# Antibody replacements against a bacterial HNH domain-containing protein

The target is a bacterial HNH domain-containing protein, possibly a single domain of it.

Target sequence: MQCGLCQREMENLTVHHLIPKQKDGAKGPKVDICSACHRQVHALFDNARLAQELNTVEKLQEEPQMKKFLAWVRKQKPDKRIKVNR

Starting antibody Fv: VH: EVQLVQSGAEVKKPGSSVKVSCKASGGSFKVLAISWVRQAPGQGLEWMGGIRQLFDIINYAQKFQGRVTITADESTSTAYMELSSLRSEDTAVYYCARLVPPGTDGGSSWGQGTLVTVSS VL: NFMLTQPHSVSESPGKTVTISCTRSSGSIGKSYVYWYQQRPGSAPTTVIYRFDERPSGVPDRFSGSIDSSSNSASLTISGLKTEDEADYYCQSYDSSLKTIVFGGGTKLTVL

Backbone model:
Amino acid sequence: MQCGLCQREMENLTVHHLIPKQKDGAKGPKVDICSACHRQVHALFDNARLAQELNTVEKLQEEPQMKKFLAWVRKQKPDKRIKVNR
Amino acid sequence: EVQLVQSGAEVKKPGSSVKVSCKASGGSFKVLAISWVRQAPGQGLEWMGGIRQLFDIINYAQKFQGRVTITADESTSTAYMELSSLRSEDTAVYYCARLVPPGTDGGSSWGQGTLVTVSS
Amino acid sequence: NFMLTQPHSVSESPGKTVTISCTRSSGSIGKSYVYWYQQRPGSAPTTVIYRFDERPSGVPDRFSGSIDSSSNSASLTISGLKTEDEADYYCQSYDSSLKTIVFGGGTKLTVL
Repeated sequence: MQCGLCQREMENLTVHHLIPKQKDGAKGPKVDICSACHRQVHALFDNARLAQELNTVEKLQEEPQMKKFLAWVRKQKPDKRIKVNR
Repeated sequence: EVQLVQSGAEVKKPGSSVKVSCKASGGSFKVLAISWVRQAPGQGLEWMGGIRQLFDIINYAQKFQGRVTITADESTSTAYMELSSLRSEDTAVYYCARLVPPGTDGGSSWGQGTLVTVSS
Repeated sequence: NFMLTQPHSVSESPGKTVTISCTRSSGSIGKSYVYWYQQRPGSAPTTVIYRFDERPSGVPDRFSGSIDSSSNSASLTISGLKTEDEADYYCQSYDSSLKTIVFGGGTKLTVL
């Protein structure tokens, strides 16, 4: 299965609500991403910013800190545990 | 808003090649997933391949593997599709499109289409 | 890999409801999102449904999407049919194993 952010082929993916559930995002747009990407998104961005500014995959991929992380994580093996950066 | 503008119609002889361009504006070109889709007269949509420059990913439909080459030039925000060894059945309208890969926000943008006619 | 099968044509009267099916040949219909495109003659397609059942801005709420795991299919439902809904409709999904996009064969909707 392919991660919606880093595009690595993964055995398992998690669901990210592009509009967080705390901002009425439970029925909103979703993306399947690997656990490393999912943890990094929530390490970098609070729910208000996710809902208002980073509510699409492309906006997340364009964001400078996320873009740097994606370039790096794509070089990592899919089963490697990734430390998140704040 | 992402907009895609394609090169003009072409008439080609069998055995030659065609290269269609697709200029993107209104977004960050590097993160766009650009697909090429063709439609023969009176027929359905047929995906040929796609490119995501952010990750240097190019995928082709098996039917076109070996005849199609998809490239991109980030400096001009332009994607290209080249189809070689043209035959009459390659007569179609060729679209570039920002299609929805897994996990996108559901928006799509299509170029206006480029008619390629292959005839003697 | 899998195929998406649609009826070749459907027709219905203005004001009525039509449902266009999209059946996946192998693997679960829910494994990958299904998208629906409308194409009027001479025009590029436009999205009317994404992620199974969501509408882009500007698409009337009389367009709805659903999936059914028992028939392994997705459906586009158009209620309150208008003559401007007469178009070709395509479902689309993604084959994650081949990393390819799959279109259904298309359905011609005629509004009588």

Every structure and binding effect described here is computed, not measured.

## 1. H:G103Y/L:E54M

H:Gly103 in CDR-H3 grazes Leu18, Lys30, Val31 and Val57, and L:Glu54 in CDR-L2 grazes Gly28 (H: and L: mark the sequentially numbered antibody chains; target residues have no prefix). Replacing them with tyrosine and methionine is expected to reduce affinity, so the starting design remains the reference. The mutant cannot be placed reliably, leaving the cause uncertain.

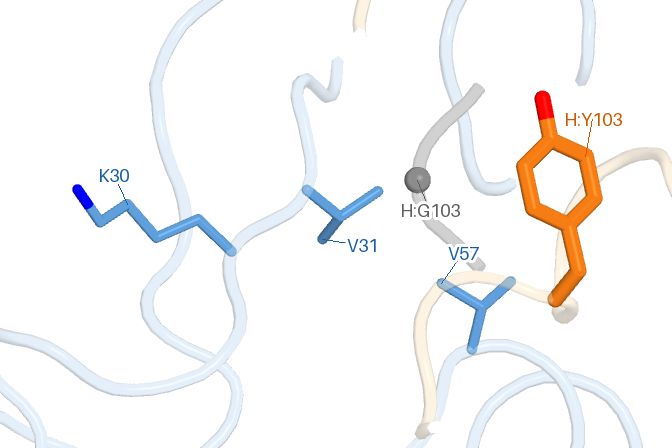
H:G103Y is overlaid on the reference pose near Lys30, Val31 and Val57, with the old residue gray, the new orange and the target blue. Throughout, dashed lines are the polar contacts of just the one model drawn; only those that persist from model to model count as bonds in the text.

## 2. H:K30S/H:I57E

H:Lys30 in CDR-H1 only brushes Lys67, while H:Ile57 in CDR-H2 brushes Gln7 and Arg74. Serine and glutamate here are expected to enhance affinity greatly, and this mutant becomes the reference.

In a shifted pose, H:Ser30 hydrogen-bonds to Lys67 and H:Glu57 forms a salt bridge with Arg74. H:Pro102 now lies against Gln2 and Gln7, while H:Arg52 approaches the similarly charged Arg74. Losing a positive charge and adding a negative one plausibly suits this basic helical surface, although neither replacement can be credited alone.

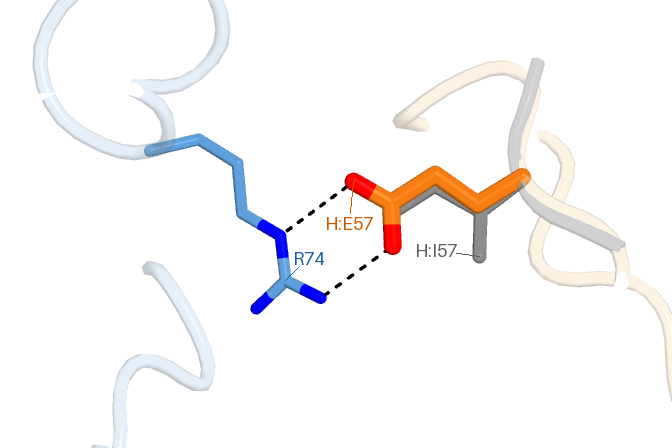
H:I57E is shown beside Arg74, with the previous antibody overlaid on the new pose.

## 3. H:R52N/L:K99Q

H:Arg52 in CDR-H2 hydrogen-bonds to Gln7, and both it and L:Lys99 in CDR-L3 hold positive charge near Arg74. Exchanging them for neutral amides is expected to enhance affinity, and both replacements enter the reference.

H:Asn52 keeps the bond to Gln7, while L:Gln99 scarcely meets Arg74. Relief of repulsion probably outweighs the accompanying losses: packing of H:Pro102 on Gln7 and H:Thr104 on Val57, and a backbone hydrogen bond between H:Gly103 and Asp32.

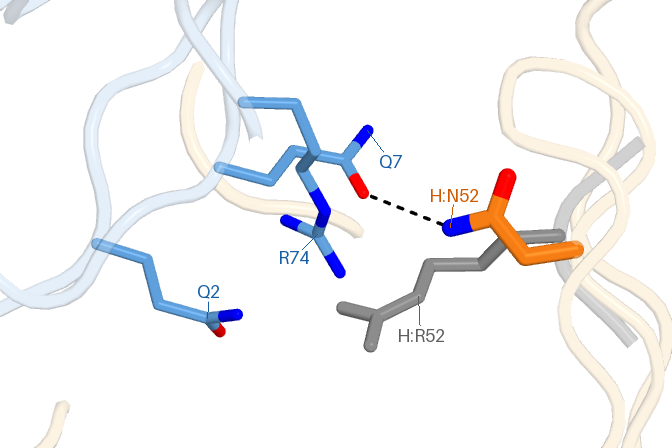
H:R52N appears with Gln2, Gln7 and Arg74.

## 4. H:V31H/H:F55T

H:Val31 in CDR-H1 rests on the helical residues Glu58, Gln61 and Glu62, and H:Phe55 in CDR-H2 lies against Cys6, Gln7, Leu70 and Arg74. With histidine and threonine, a large reduction in affinity is expected. No dependable pose emerges, but more polar side chains may disrupt packing at either site.

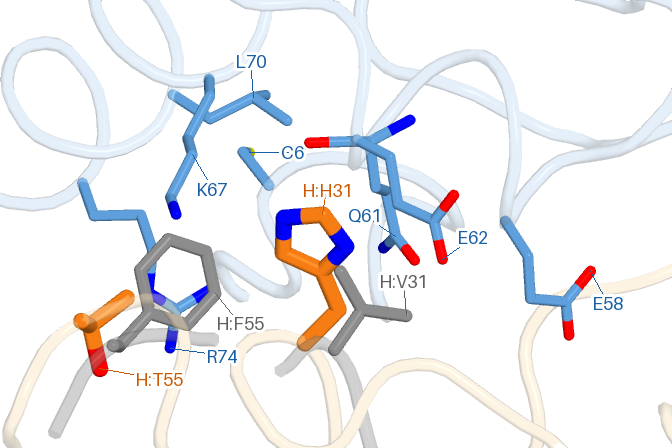
H:F55T and H:V31H are drawn with Cys6, Glu58, Gln61, Glu62, Leu70 and Arg74.

## 5. H:V100F/L:I101A

Neither H:Val100 in CDR-H3 nor L:Ile101 in CDR-L3 contacts the target consistently. Enlarging the first and shortening the second is expected to leave affinity about the same, and the reference stands. H:Phe100 just reaches Gln2 and L:Ala101 remains unengaged, suggesting that both positions are peripheral.

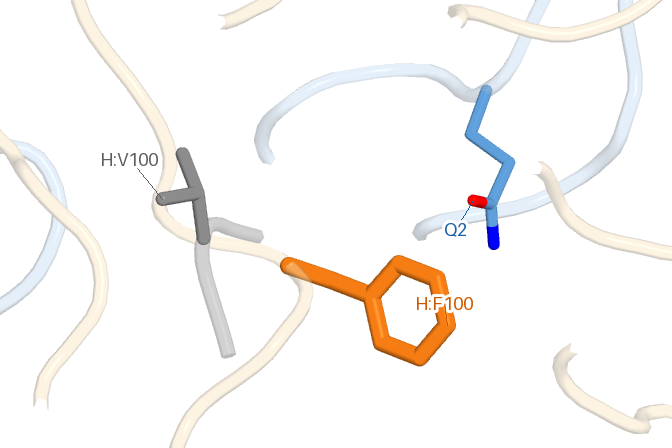
H:V100F is shown near Gln2.

## 6. H:L99I/L:L98S

H:Leu99 in CDR-H3 and L:Leu98 in CDR-L3 have no stable target partners. Little change in affinity is expected from isoleucine and serine, which are not retained. Neither engages the target, and new packing between H:Pro101 and Gln7 brings no evident benefit.

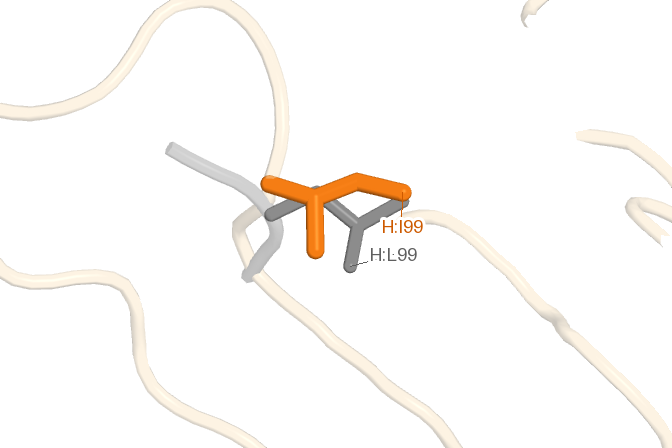
H:L99I has no target residue close enough to draw.

## 7. H:A33L/H:N52I

H:Ala33 in CDR-H1 lacks a persistent contact, whereas H:Asn52 hydrogen-bonds to Gln7. Introducing leucine and isoleucine is expected to reduce affinity sharply. H:Ile52 only skims Gln7, and its side chain cannot hydrogen-bond. That loss is a likely cause, though H:Leu33, still unengaged, could crowd neighboring loops.

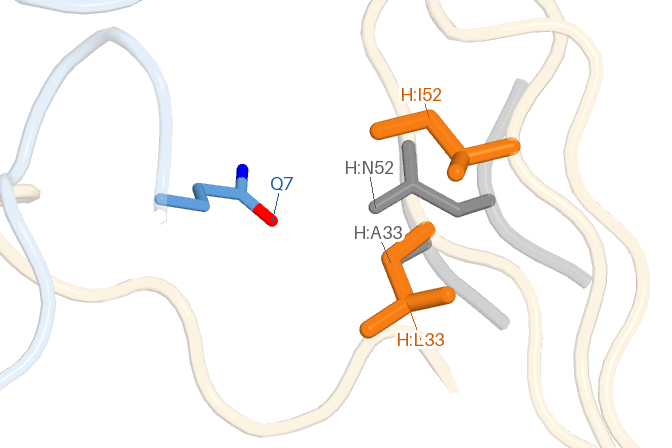
H:N52I and H:A33L appear with Gln7.

## 8. H:F55Q/H:G103M

Glutamine replaces the H:Phe55 ring that meets Cys6, Gln7, Leu70 and Arg74, and methionine replaces H:Gly103, which grazes Val57. Expected affinity is greatly reduced. Without a trustworthy pose, lost aromatic packing and added bulk in CDR-H3 both remain possible explanations.

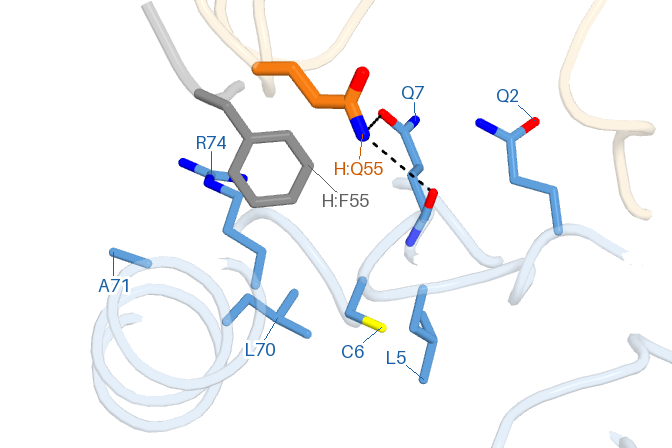
H:F55Q is shown among Leu5, Cys6, Gln7, Leu70, Ala71 and Arg74.

## 9. H:F55Y/L:S96R

H:Phe55, in its site by Leu70 and Arg74, gains a hydroxyl, while L:Ser96, against Glu9 in CDR-L3, becomes arginine. The pair is expected to reduce affinity.

H:Tyr55 hydrogen-bonds to the Cys6 backbone and keeps the ring's packing except on Leu70. L:Arg96 lies against Glu9 without a salt bridge, although L:Lys31 gains one with Glu11. The added polar bonds may not repay the lost hydrophobic contact.

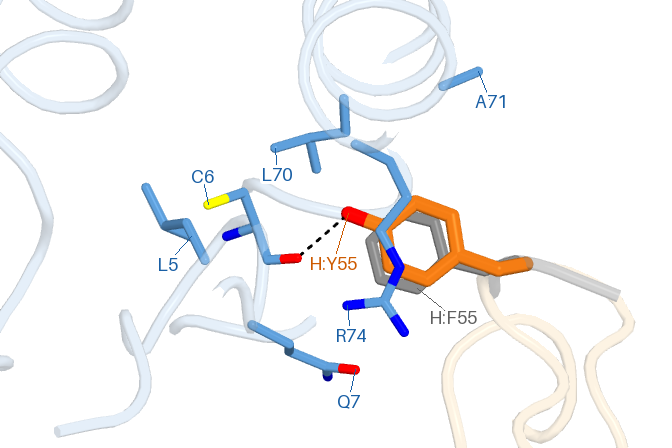
H:F55Y is drawn with Cys6, Gln7, Leu70 and Arg74.

## 10. H:S30D/H:V31I

In the current reference, H:Ser30 hydrogen-bonds to Glu62, and H:Val31 contacts Glu58, Gln61 and Glu62. Aspartate and isoleucine in their place are expected to reduce affinity. H:Ile31 keeps the same partners, while H:Asp30 pairs with Lys67 but sits near Glu62. Repulsion between the acids may outweigh the salt bridge.

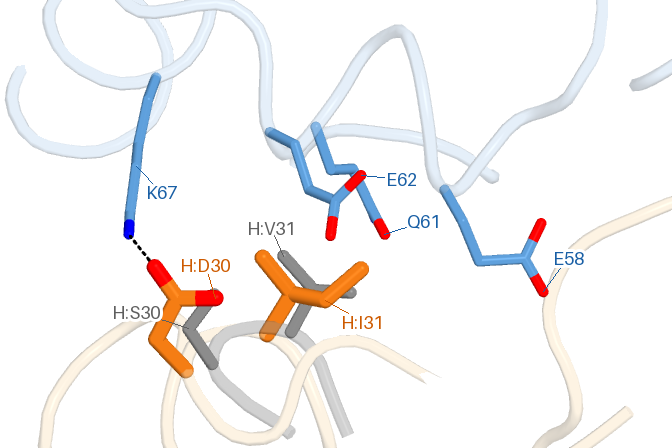
H:V31I and H:S30D appear with Glu58, Gln61, Glu62 and Lys67.

## 11. H:F55W/H:G103D

This mutant enlarges the H:Phe55 ring that contacts Cys6, Gln7, Leu70 and Arg74, and puts an acid where H:Gly103 brushes Val57. A steep reduction in affinity is expected.

Like tyrosine, H:Trp55 bonds to the Cys6 backbone but loses Leu70. H:Asp103 presses against Leu18 and Val57, probably a poor environment for a charge. Elsewhere, L:Ser96 leaves Glu9, and new contacts from H:Leu54, H:Pro102 and L:Arg51 apparently fail to compensate.

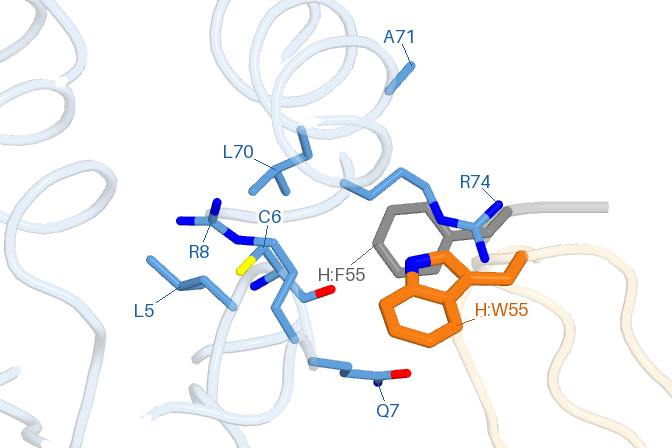
H:F55W is shown with Cys6, Gln7, Arg8, Leu70 and Arg74.

## 12. H:F55I/L:F52I

Isoleucine replaces both H:Phe55, which spans Cys6, Gln7, Leu70 and Arg74, and L:Phe52 of CDR-L2, which rests on Met1. This is expected to reduce affinity severely. H:Ile55 retains only Arg74 and L:Ile52 hardly reaches Met1, suggesting that the branched side chains cannot cover what the flat rings do.

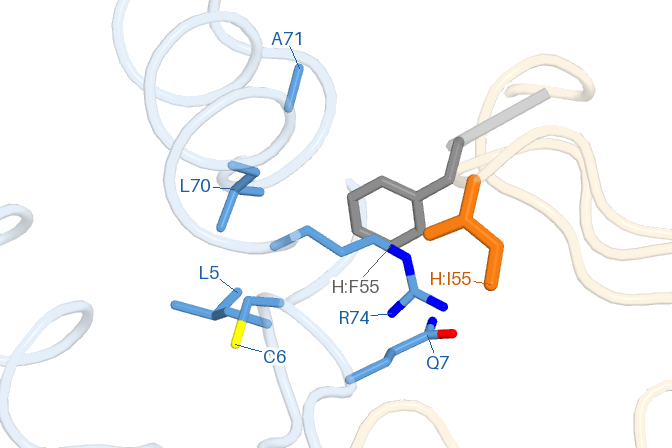
H:F55I appears among Cys6, Gln7, Leu70 and Arg74.

## 13. H:N52G/H:P102A

H:Asn52 bonds to Gln7, and H:Pro102 in CDR-H3 lightly touches Gly4. Trimming them to glycine and alanine is expected to reduce affinity greatly. H:Gly52 has no lasting contact, while H:Ala102 grazes Gln2 and Gly4. The missing Gln7 bond is again implicated, though removing proline may also loosen the loop.

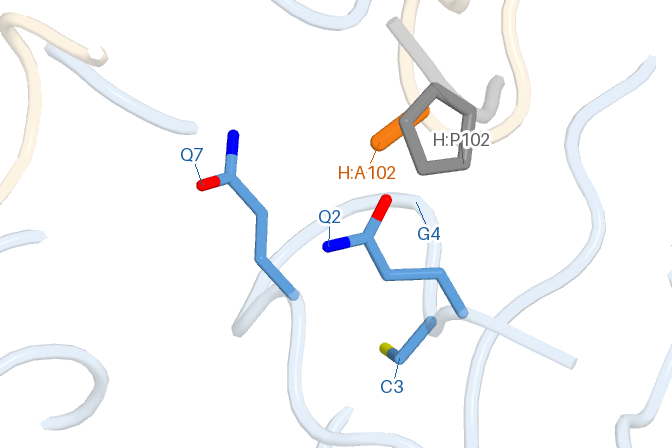
H:P102A is drawn with Gln2, Cys3, Gly4 and Gln7.

## 14. H:E57D/H:T104S

H:Glu57 forms the salt bridge with Arg74, while H:Thr104 in CDR-H3 has no regular partner. When each loses a carbon, expected affinity is reduced. H:Asp57 keeps the bridge and H:Ser104 remains unengaged, so the contacts do not explain the result.

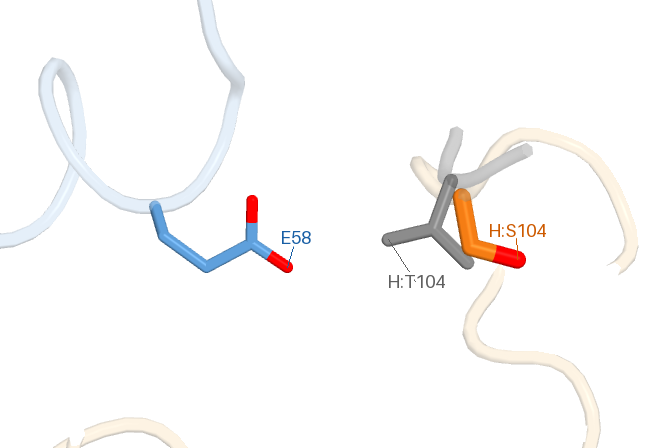
H:T104S is shown near Glu58.

## 15. L:Y33F/L:S96I

L:Tyr33 in CDR-L1 lies against Met1 and hydrogen-bonds to Asp32, while L:Ser96 contacts Glu9. Their nonpolar replacements are expected to reduce affinity. L:Phe33 meets Met1, Leu13 and Asp32, and L:Ile96 meets Gln2 and Glu9, but this broader packing may not offset the lost hydrogen bond.

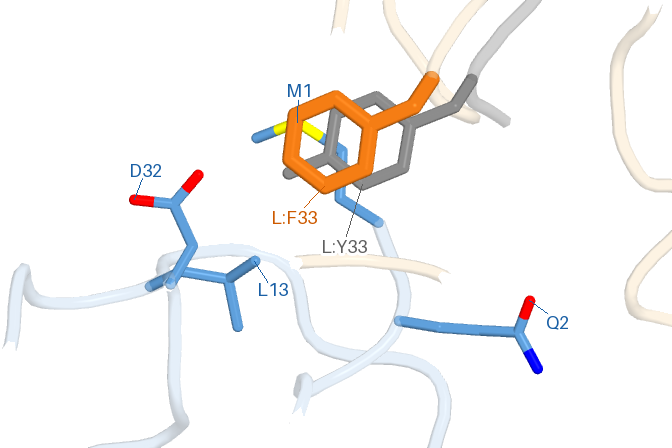
L:Y33F appears with Met1, Gln2, Leu13 and Asp32.

## 16. H:S30G/L:Q99N

H:Ser30 bonds to Glu62, and L:Gln99 brushes Arg74. With glycine and asparagine, affinity is expected to stay essentially unchanged, so the reference is kept. Neither new residue holds a target contact, suggesting that the serine's hydrogen bond is dispensable.

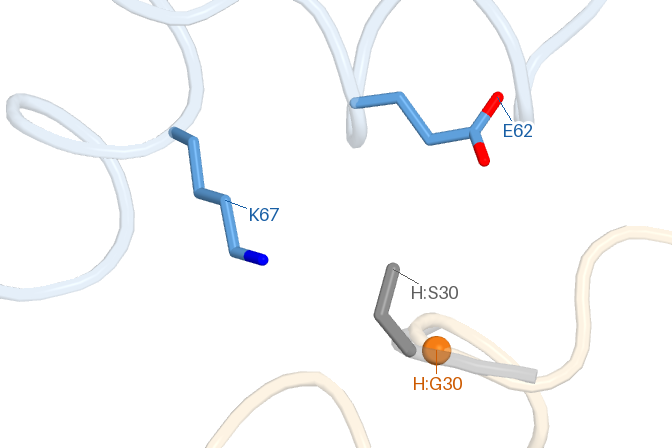
H:S30G is drawn with Glu62 and Lys67.

## The final design and what the predictions favor

The best design is mutant 3, which carries H:K30S/H:R52N/H:I57E/L:K99Q. Together these replacements are expected to enhance affinity greatly over the start, with an interface modelled at moderate confidence.

Final sequence: VH: EVQLVQSGAEVKKPGSSVKVSCKASGGSFSVLAISWVRQAPGQGLEWMGGINQLFDEINYAQKFQGRVTITADESTSTAYMELSSLRSEDTAVYYCARLVPPGTDGGSSWGQGTLVTVSS VL: NFMLTQPHSVSESPGKTVTISCTRSSGSIGKSYVYWYQQRPGSAPTTVIYRFDERPSGVPDRFSGSIDSSSNSASLTISGLKTEDEADYYCQSYDSSLQTIVFGGGTKLTVL

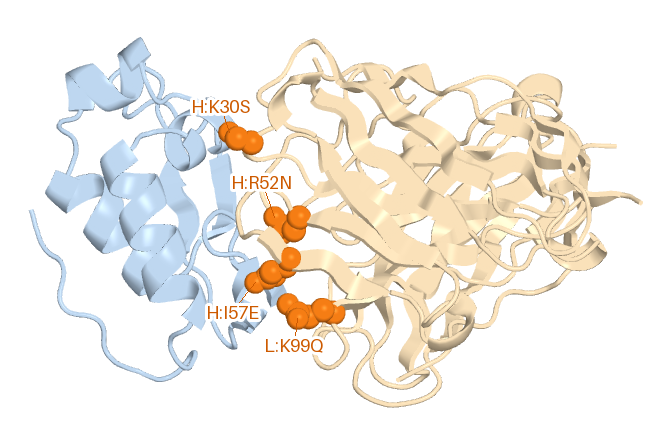
The final complex shows the target in pale blue, the antibody in pale orange and side chains that differ from the start as orange spheres.

The predictions favor a CDR-H2 matched to Gln7 and Arg74: a small amide at H:Asn52, a salt-bridging glutamate at H:Glu57, and a plain aromatic ring at H:Phe55 that reaches Leu70. Every mutant altering these residues has lower predicted affinity, although each also carries a second replacement.

Around this core, H:Val31 supplies compact hydrophobic packing, H:Leu54 meets Gln61, H:Ser28 bonds to Glu62 and H:Arg98 pairs with Glu58. The aromatic L:Tyr33, L:Phe52 and L:Tyr94 cover Met1 and Gln2, supported by a backbone bond from L:Lys31. The models appear to prefer keeping the L:Tyr33 hydroxyl for Asp32 and the small L:Ser96 beside Glu9.

The predictions argue against positive charge facing Lys67 or Arg74, an acid beside Glu62, and bulky or charged replacements of H:Gly103. Overall, they favor matching local charge while preserving existing packing over simply adding contacts.